Substitutions in a minibinder against a DUF960 protein

The target was a DUF960 domain-containing protein from Bacillota, possibly a single domain of it. Its site centred on a helix bearing both nonpolar and charged side chains, together with neighbouring strands and loops.

Target sequence: MFKKNNRYVTIGVNEEVDIRLQLIMWSMIDKLKEEGNVELDYLQVFKIRKEENKIVISQRQEVPEYSCTYEIDIEDIQIEDEIKVYVIDSGEYSTMLFPSEY

Starting minibinder, 92 residues: NFNETPEEHERNGGRLSGFPPRYAERLIRLASADIMRLVRDPDATESALELAEHFVDLLEIVAPNVPDRAAMERLARRVRAAVQRALREVRQ

A model of the two together, with the target as the first chain:
């Protein structure tokens, strides 16, 4: 699931979400996969917000239930409201997209 | 579930190798600076440093595709080494 060589992003996400945030979300999936403690769900749900000086990114899946949150110091990123992003595994490829694009 | 054709999907930089060369160099430099701030932070957690290690993996995928690839590959390797040193210190 979530192979590194076949990762795609929608036009909408690519235009609206800073590429560093995109890579962090992919890295959070890669870390969860490497840890091997939790089976990956095909749907990964991310929420991104800015609190004062830090970006807060949460990852959640339903089956099995798992969530984690990171506070990350990233320079020059502005987020006015919370952003919700999906990453979906379709077997041979995976896609990062907004819920409205699902 | 997808509203895009495979061609549109790939064209929009869904793969790291699809980024314009100048944009990719800027990405590597900005991300490297962010990671080095983490490495120097005395409050950095093991979990955050492990995440940074995975982030460097992705930067190394991008580095060969830029005009000054030797410099960007060297930068990514230096950043990885710094992350790994910080991880060893936290795990002690």
């Amino acid at each position: 699931m979530f192979k590194k060589n076949n990762r795609y992003v929608t036009i909408g996400v690519n235009e609206e979400v800073d590429i560093r945030l995109q890579l962090i979300m992919w890295s959070m999936i890669d870390k969860l996969k490497e840890e091997g403690n939790v089976e990956l769900d095909y749907l990964q749900v991310f929420k991104i917000r800015k609190e004062e000086n830090k970006i807060v990114i949460s990852q959640r899946q339903e089956v099995p239930e798992y969530s984690c949150t990171y506070e990350i110091d990233i320079e020059d990123i502005q987020i006015e409201d919370e952003i919700k992003v999906y990453v979906i595994d379709s077997g041979e490829y995976s896609t990062m997209l907004f819920p409205s694009e699902y | 579930n997808f509203n895009e054709t495979p061609e549109e999907h790939e064209r929009n930089g869904g793969r790291l190798s699809g980024f314009p060369p100048r944009y990719a160099e800027r990405l590597i430099r900005l991300a490297s600076a962010d990671i080095m701030r983490l490495v120097r932070d005395p409050d950095a957690t093991e979990s955050a440093l492990e995440l940074a290690e995975h982030f460097v993996d992705l930067l190394e995928i991008v580095a060969p595709n830029v005009p000054d690839r030797a410099a960007m590959e060297r930068l990514a390797r230096r950043v990885r080494a710094a992350v790994q040193r910080a991880l060893r210190e936290v795990r002690q």

All structures and binding outcomes here were predicted by a computer model, and none was measured.

In the starting complex, binder helices 2 and 3 lay against the target helix running from I19 to E35, and helix 2 also reached the target loop at D73 to E75. Each step was made from, and compared with, the best design so far, called the reference.

Step 1, H54E in binder helix 3, scored far below the starting design. The histidine had rested against target S27, D30, K31 and E34 and formed a hydrogen bond to E34. Glutamate lost the E34 interaction and brought a negative charge close to target D30. The missing bond and repulsion from this acidic patch probably both contributed.

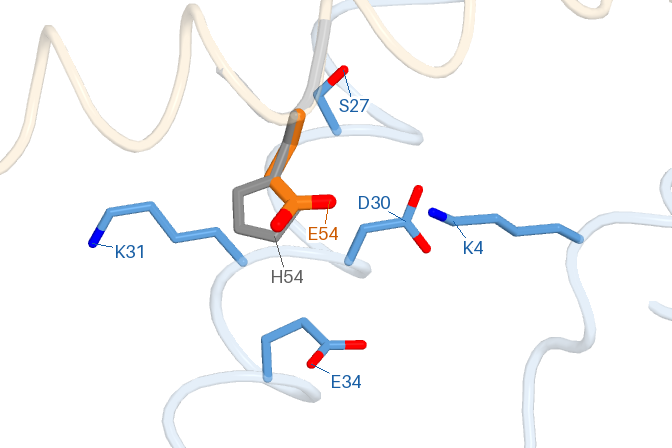
Binder H54E near target S27, D30, K31 and E34, with the old side chain gray, the new one orange and target residues blue. The close-ups each come from a single predicted structure, whose polar contacts are dashed; only those that persist from model to model count as bonds in the text.

Step 2, Y23M in binder helix 2, left predicted binding about the same. Neither the tyrosine nor the methionine held a persistent contact with the target, which may be why exchanging a ring for a flexible chain mattered little. The starting design remained the reference.

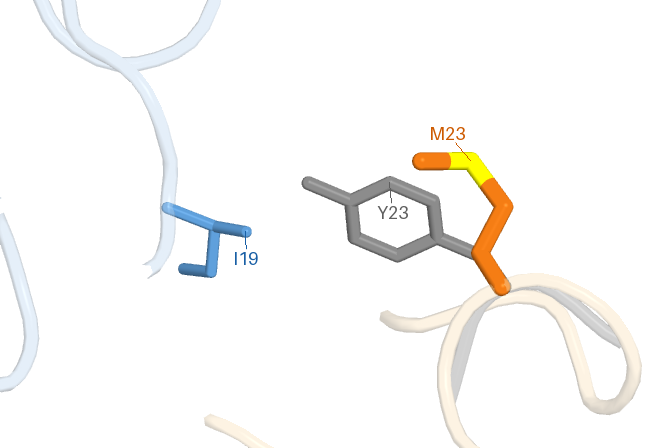
Binder Y23M, shown with target I19.

In step 3, the binder with L59V in helix 3 was predicted to bind more weakly and was set aside. Both leucine and valine only grazed target L23, so the contacts did not explain the drop. Valine is shorter and less suited to helices, and it may have supported helix 3 less well.

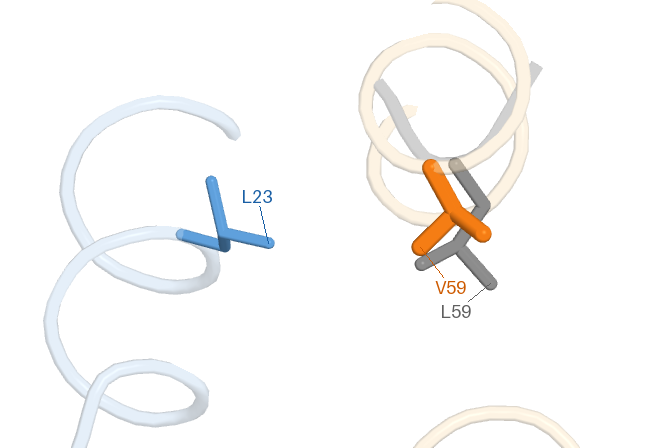
Binder L59V beside target L23.

Step 4 made V66A in a binder loop and scored above the reference. Neither side chain engaged the target steadily, but binder F55 gained contact with target R20. The benefit was presumably indirect, perhaps a small adjustment in how the helices sat. V66A was carried forward.

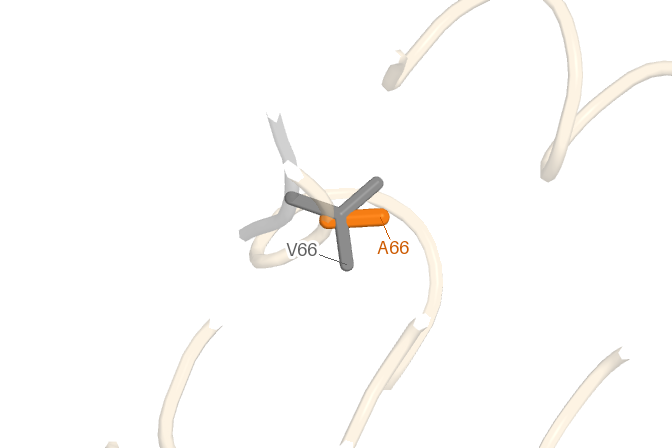
Binder V66A, with no target residue near enough to draw.

Step 5 combined D34Q/R37K in binder helix 2, and the pair scored below the V66A reference. Binder D34 had formed a salt bridge with target R20 and a hydrogen bond to the backbone of target E75; glutamine kept only the packing against target I74. Binder R37 had paired with the charges of target D73 and E75 and bonded to the D73 backbone, whereas lysine scarcely reached D73.

The binder also shifted, its R15 losing contact with target Y8 and its F55 with target R20. Loss of the polar network was the likely cause, though the cost could not be divided between the substitutions. Neither was kept.

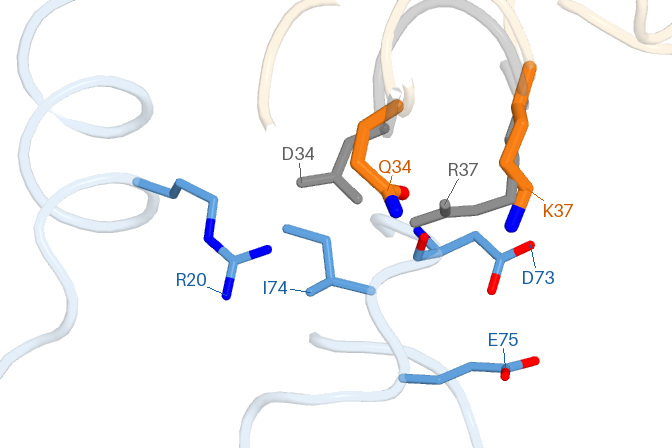
Binder D34Q/R37K with target R20, D73, I74 and E75.

With L16F/F55M, in a binder loop and helix 3 respectively, step 6 was predicted to bind more tightly. Binder L16 had lain against target L23, while phenylalanine there only brushed target R7. Methionine at binder position 55 gave up target R20 but retained the packing on target L23 and I24 and the backbone hydrogen bond to S27.

Elsewhere, binder Y23 settled against target I19, and binder L59 against target L23. A flexible methionine may have let the helices fit this nonpolar patch better, but neither substitution was tested alone. Both joined V66A in the new reference.

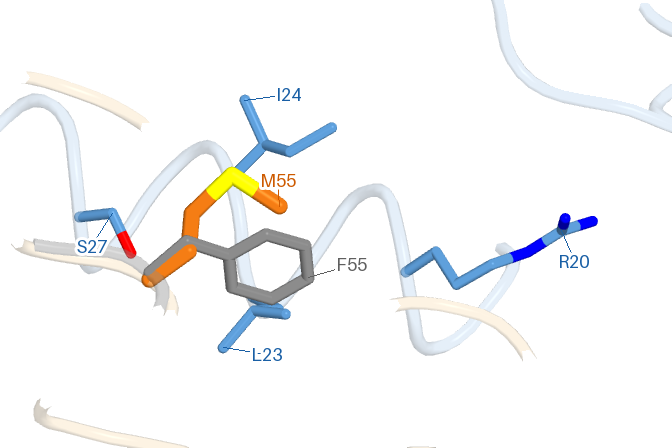
Binder F55M among target R20, L23, I24 and S27.

Step 7, F19L in a binder loop, scored level with the reference and was not adopted. The phenylalanine had covered target I19, Q22, L23 and W26, and leucine made no lasting contact. Binder F16 meanwhile gained contact with target I19, which may have offset the loss.

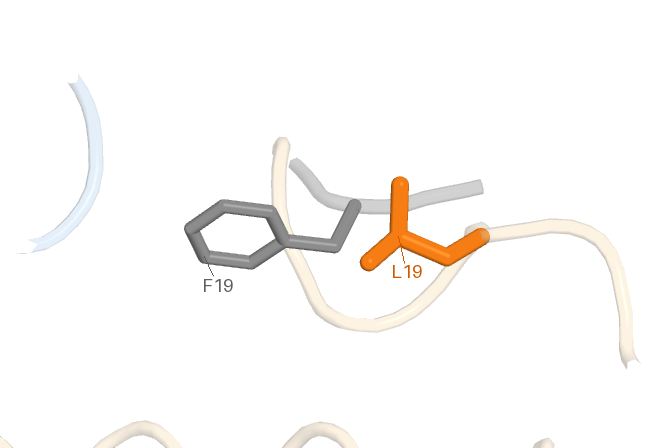
Binder F19L, with the old binder laid onto the new pose and no target residue close enough to draw.

Step 8 put E50D/L51K into binder helix 3, and the variant was predicted to bind far more weakly. In the reference, binder E50 formed a salt bridge with target K31, and binder L51 nestled against target S27, M28 and Y70. The variant could not be placed reliably, so its contacts were unknown. A lysine in a largely nonpolar spot near target K31 was plausibly costly, and the shorter aspartate may have reached K31 less easily. The pair was discarded.

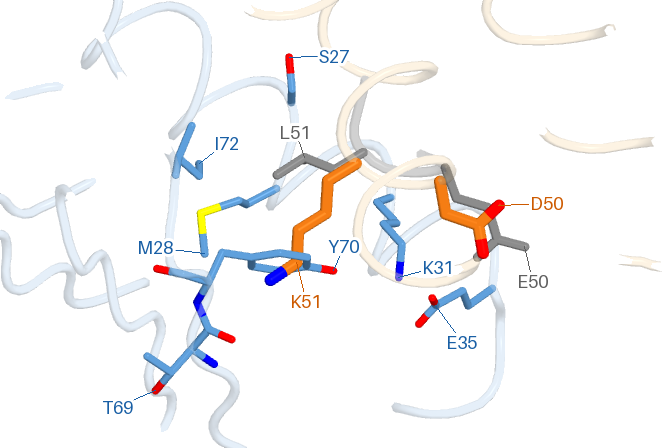
Binder E50D/L51K laid onto the earlier design's pose, with target S27, M28, K31, E35 and Y70.

Step 9, L30H/L51V across binder helices 2 and 3, scored below the reference. Binder L30 had leaned on target R20, which histidine hardly met. Valine at binder position 51 kept target M28 and Y70 but exchanged S27 for K31. Binder Y23 also lost target I19, binder L27 lost target L23, and binder S47 lost its hydrogen bond to target Y70. The shorter, branched valine may have disturbed the seating of the helices, although this step could not separate its effect from the histidine's.

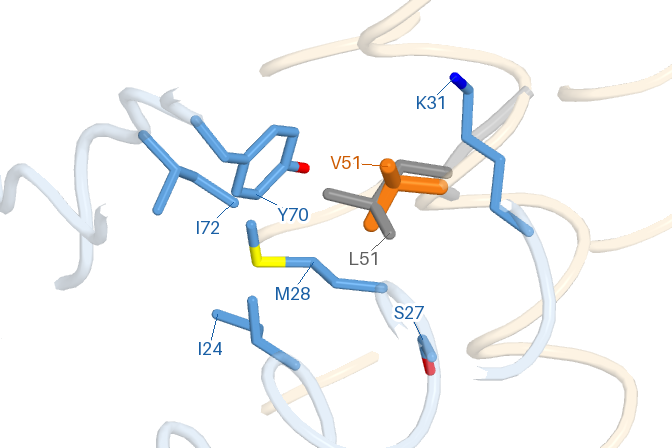
Binder L51V with target I24, S27, M28, K31, Y70 and I72.

Y23R in binder helix 2, step 10, made no appreciable difference to predicted binding. Arginine preserved the tyrosine's contact with target I19 and added hydrogen bonds to the side chain and backbone of target N14. Such bonds compete with water and restrain a flexible side chain, which could have cancelled their benefit. Tyrosine stayed.

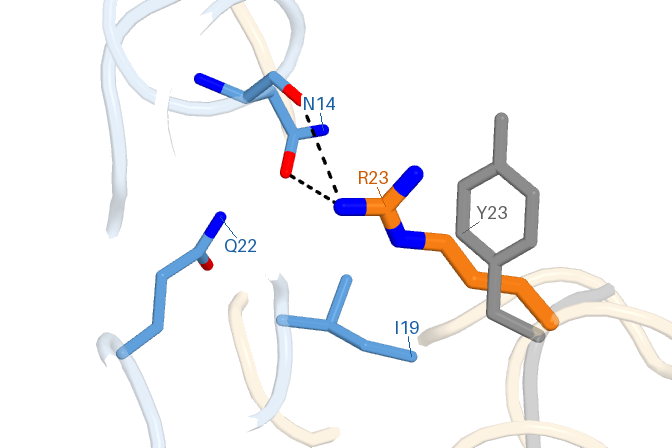
Binder Y23R near target N14, I19 and Q22.

Step 11 paired F19L/R37Y, in a binder loop and helix 2, and scored about the same as the reference. Leucine only skimmed target I19, while binder F16 again picked up that residue. Tyrosine lay against target D73 without the arginine's salt bridges or backbone bond, and binder D34 lost its bond to the backbone of target E75.

The contacts did not readily explain this tolerance. The salt bridge from binder D34 to target R20 survived here, unlike in step 5, suggesting that it might be the more important link. The reference was unchanged.

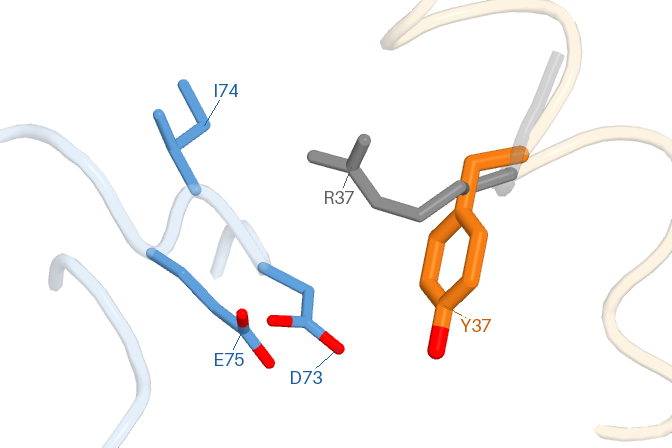
Binder R37Y beside target D73, I74 and E75.

In step 12, L30G in binder helix 2 was predicted to bind about as tightly as the reference and was not retained. Glycine gave up nearly all of the leucine's contact with target R20. That packing therefore seemed dispensable, which pointed to L51V as the likelier liability in step 9, without ruling out a cost peculiar to histidine.

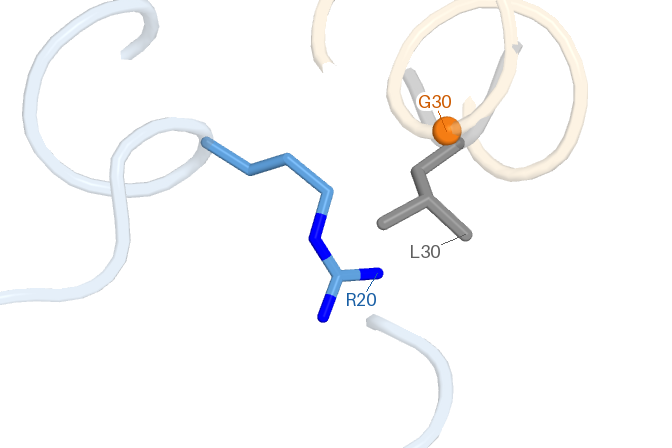
Binder L30G next to target R20.

Step 13, N3V in the binder's N-terminal loop, scored on a par with the reference. Asparagine had made only glancing contact with target Y93. Valine sat against target N14 and formed a main-chain hydrogen bond with the backbone of target V9, while binder F2 met target T95. The cost of ordering a loose terminus may have consumed any gain, and the substitution was left out.

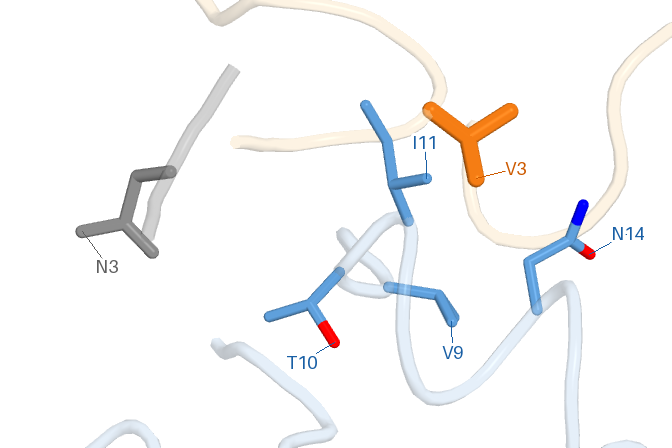
Binder N3V with target V9, T10, I11 and N14, the old binder laid onto the new pose.

Step 14 made F19Y in a binder loop, and predicted binding held steady. Tyrosine kept target I19 but lost Q22, L23 and W26, and binder Y23 came away from target I19. As with leucine, the result suggested that the phenylalanine's broad footprint was not essential. The reference stood.

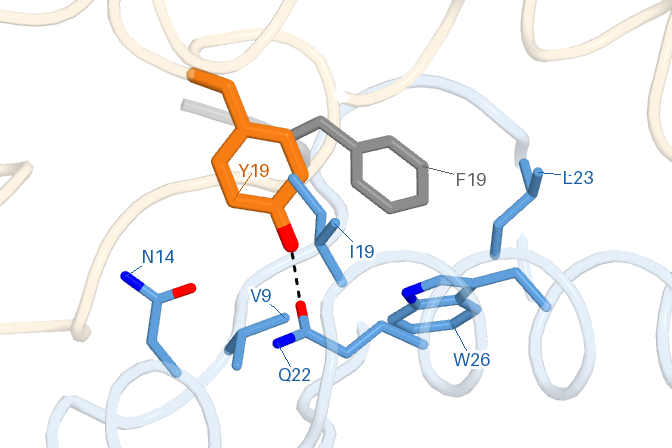
Binder F19Y with target I19, Q22, L23 and W26.

For step 15, F16Y/L30D in a binder loop and helix 2 scored neither clearly above nor below the reference. Where binder F16 had grazed target R7, tyrosine contacted target N14 and bonded backbone to backbone with target V9. Binder R15 also gained packing and a hydrogen bond with target Y93. Aspartate, however, scarcely met target R20 despite its opposite charge, and binder Y23 and L27 lost target I19 and L23, respectively. Gains and losses may have balanced, and the pair was not carried forward.

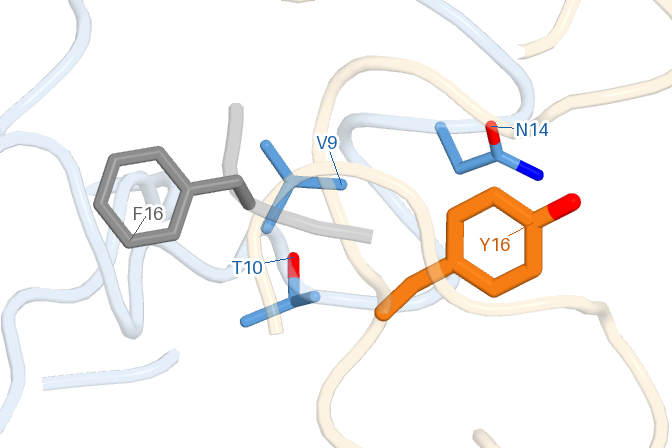
Binder F16Y with target V9, T10 and N14, the old binder laid onto the new pose.

Step 16, L58I in binder helix 3, left the prediction essentially unchanged and was not kept. Isoleucine retained the leucine's contacts with target L23 and W26 but lost target K4, which instead formed a salt bridge with binder D57. Binder Y23 parted from target I19, and binder L59 from target L23. Either nonpolar isomer appeared adequate here.

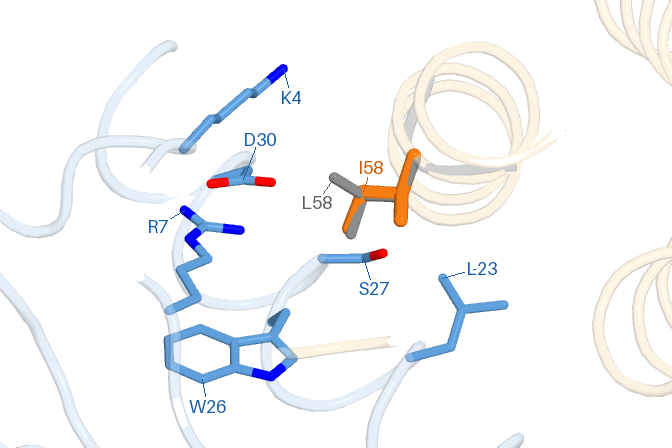
Binder L58I among target K4, R7, L23, W26, S27 and D30.

The best design overall was the one from step 6, carrying L16F/F55M/V66A. It was predicted to bind far more tightly than the start, and its interface was modelled with confidence.

Final sequence: NFNETPEEHERNGGRFSGFPPRYAERLIRLASADIMRLVRDPDATESALELAEHMVDLLEIVAPNAPDRAAMERLARRVRAAVQRALREVRQ

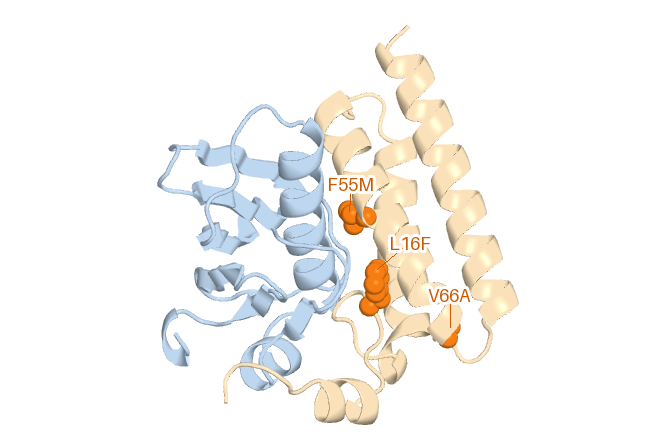
The final complex, with the target pale blue, the binder pale orange and the side chains of L16F/F55M/V66A as orange spheres.

The predictions favored a binder that covered the nonpolar face of the target helix and met its flanks with polar groups. On binder helix 3, that meant leucine at 51 against target M28 and Y70, histidine at 54 bonding to target E34, leucine or isoleucine at 58 against target L23 and W26, and leucine over valine at 59. Methionine at binder position 55, against target L23 and I24, was favored together with phenylalanine at 16, as was alanine at 66 outside the interface. On binder helix 2, the results supported an aspartate at 34 paired with target R20, although that inference rested on double substitutions.

Binder positions 3, 19, 23 and 30 tolerated change, as did 16 and 37 in particular pairs, and extra hydrogen bonds around target V9 and N14 brought no predicted gain. The changes to avoid were, above all, an acid at binder position 54 beside target D30 and the combination E50D/L51K, followed by L30H/L51V, L59V and the joint replacement D34Q/R37K.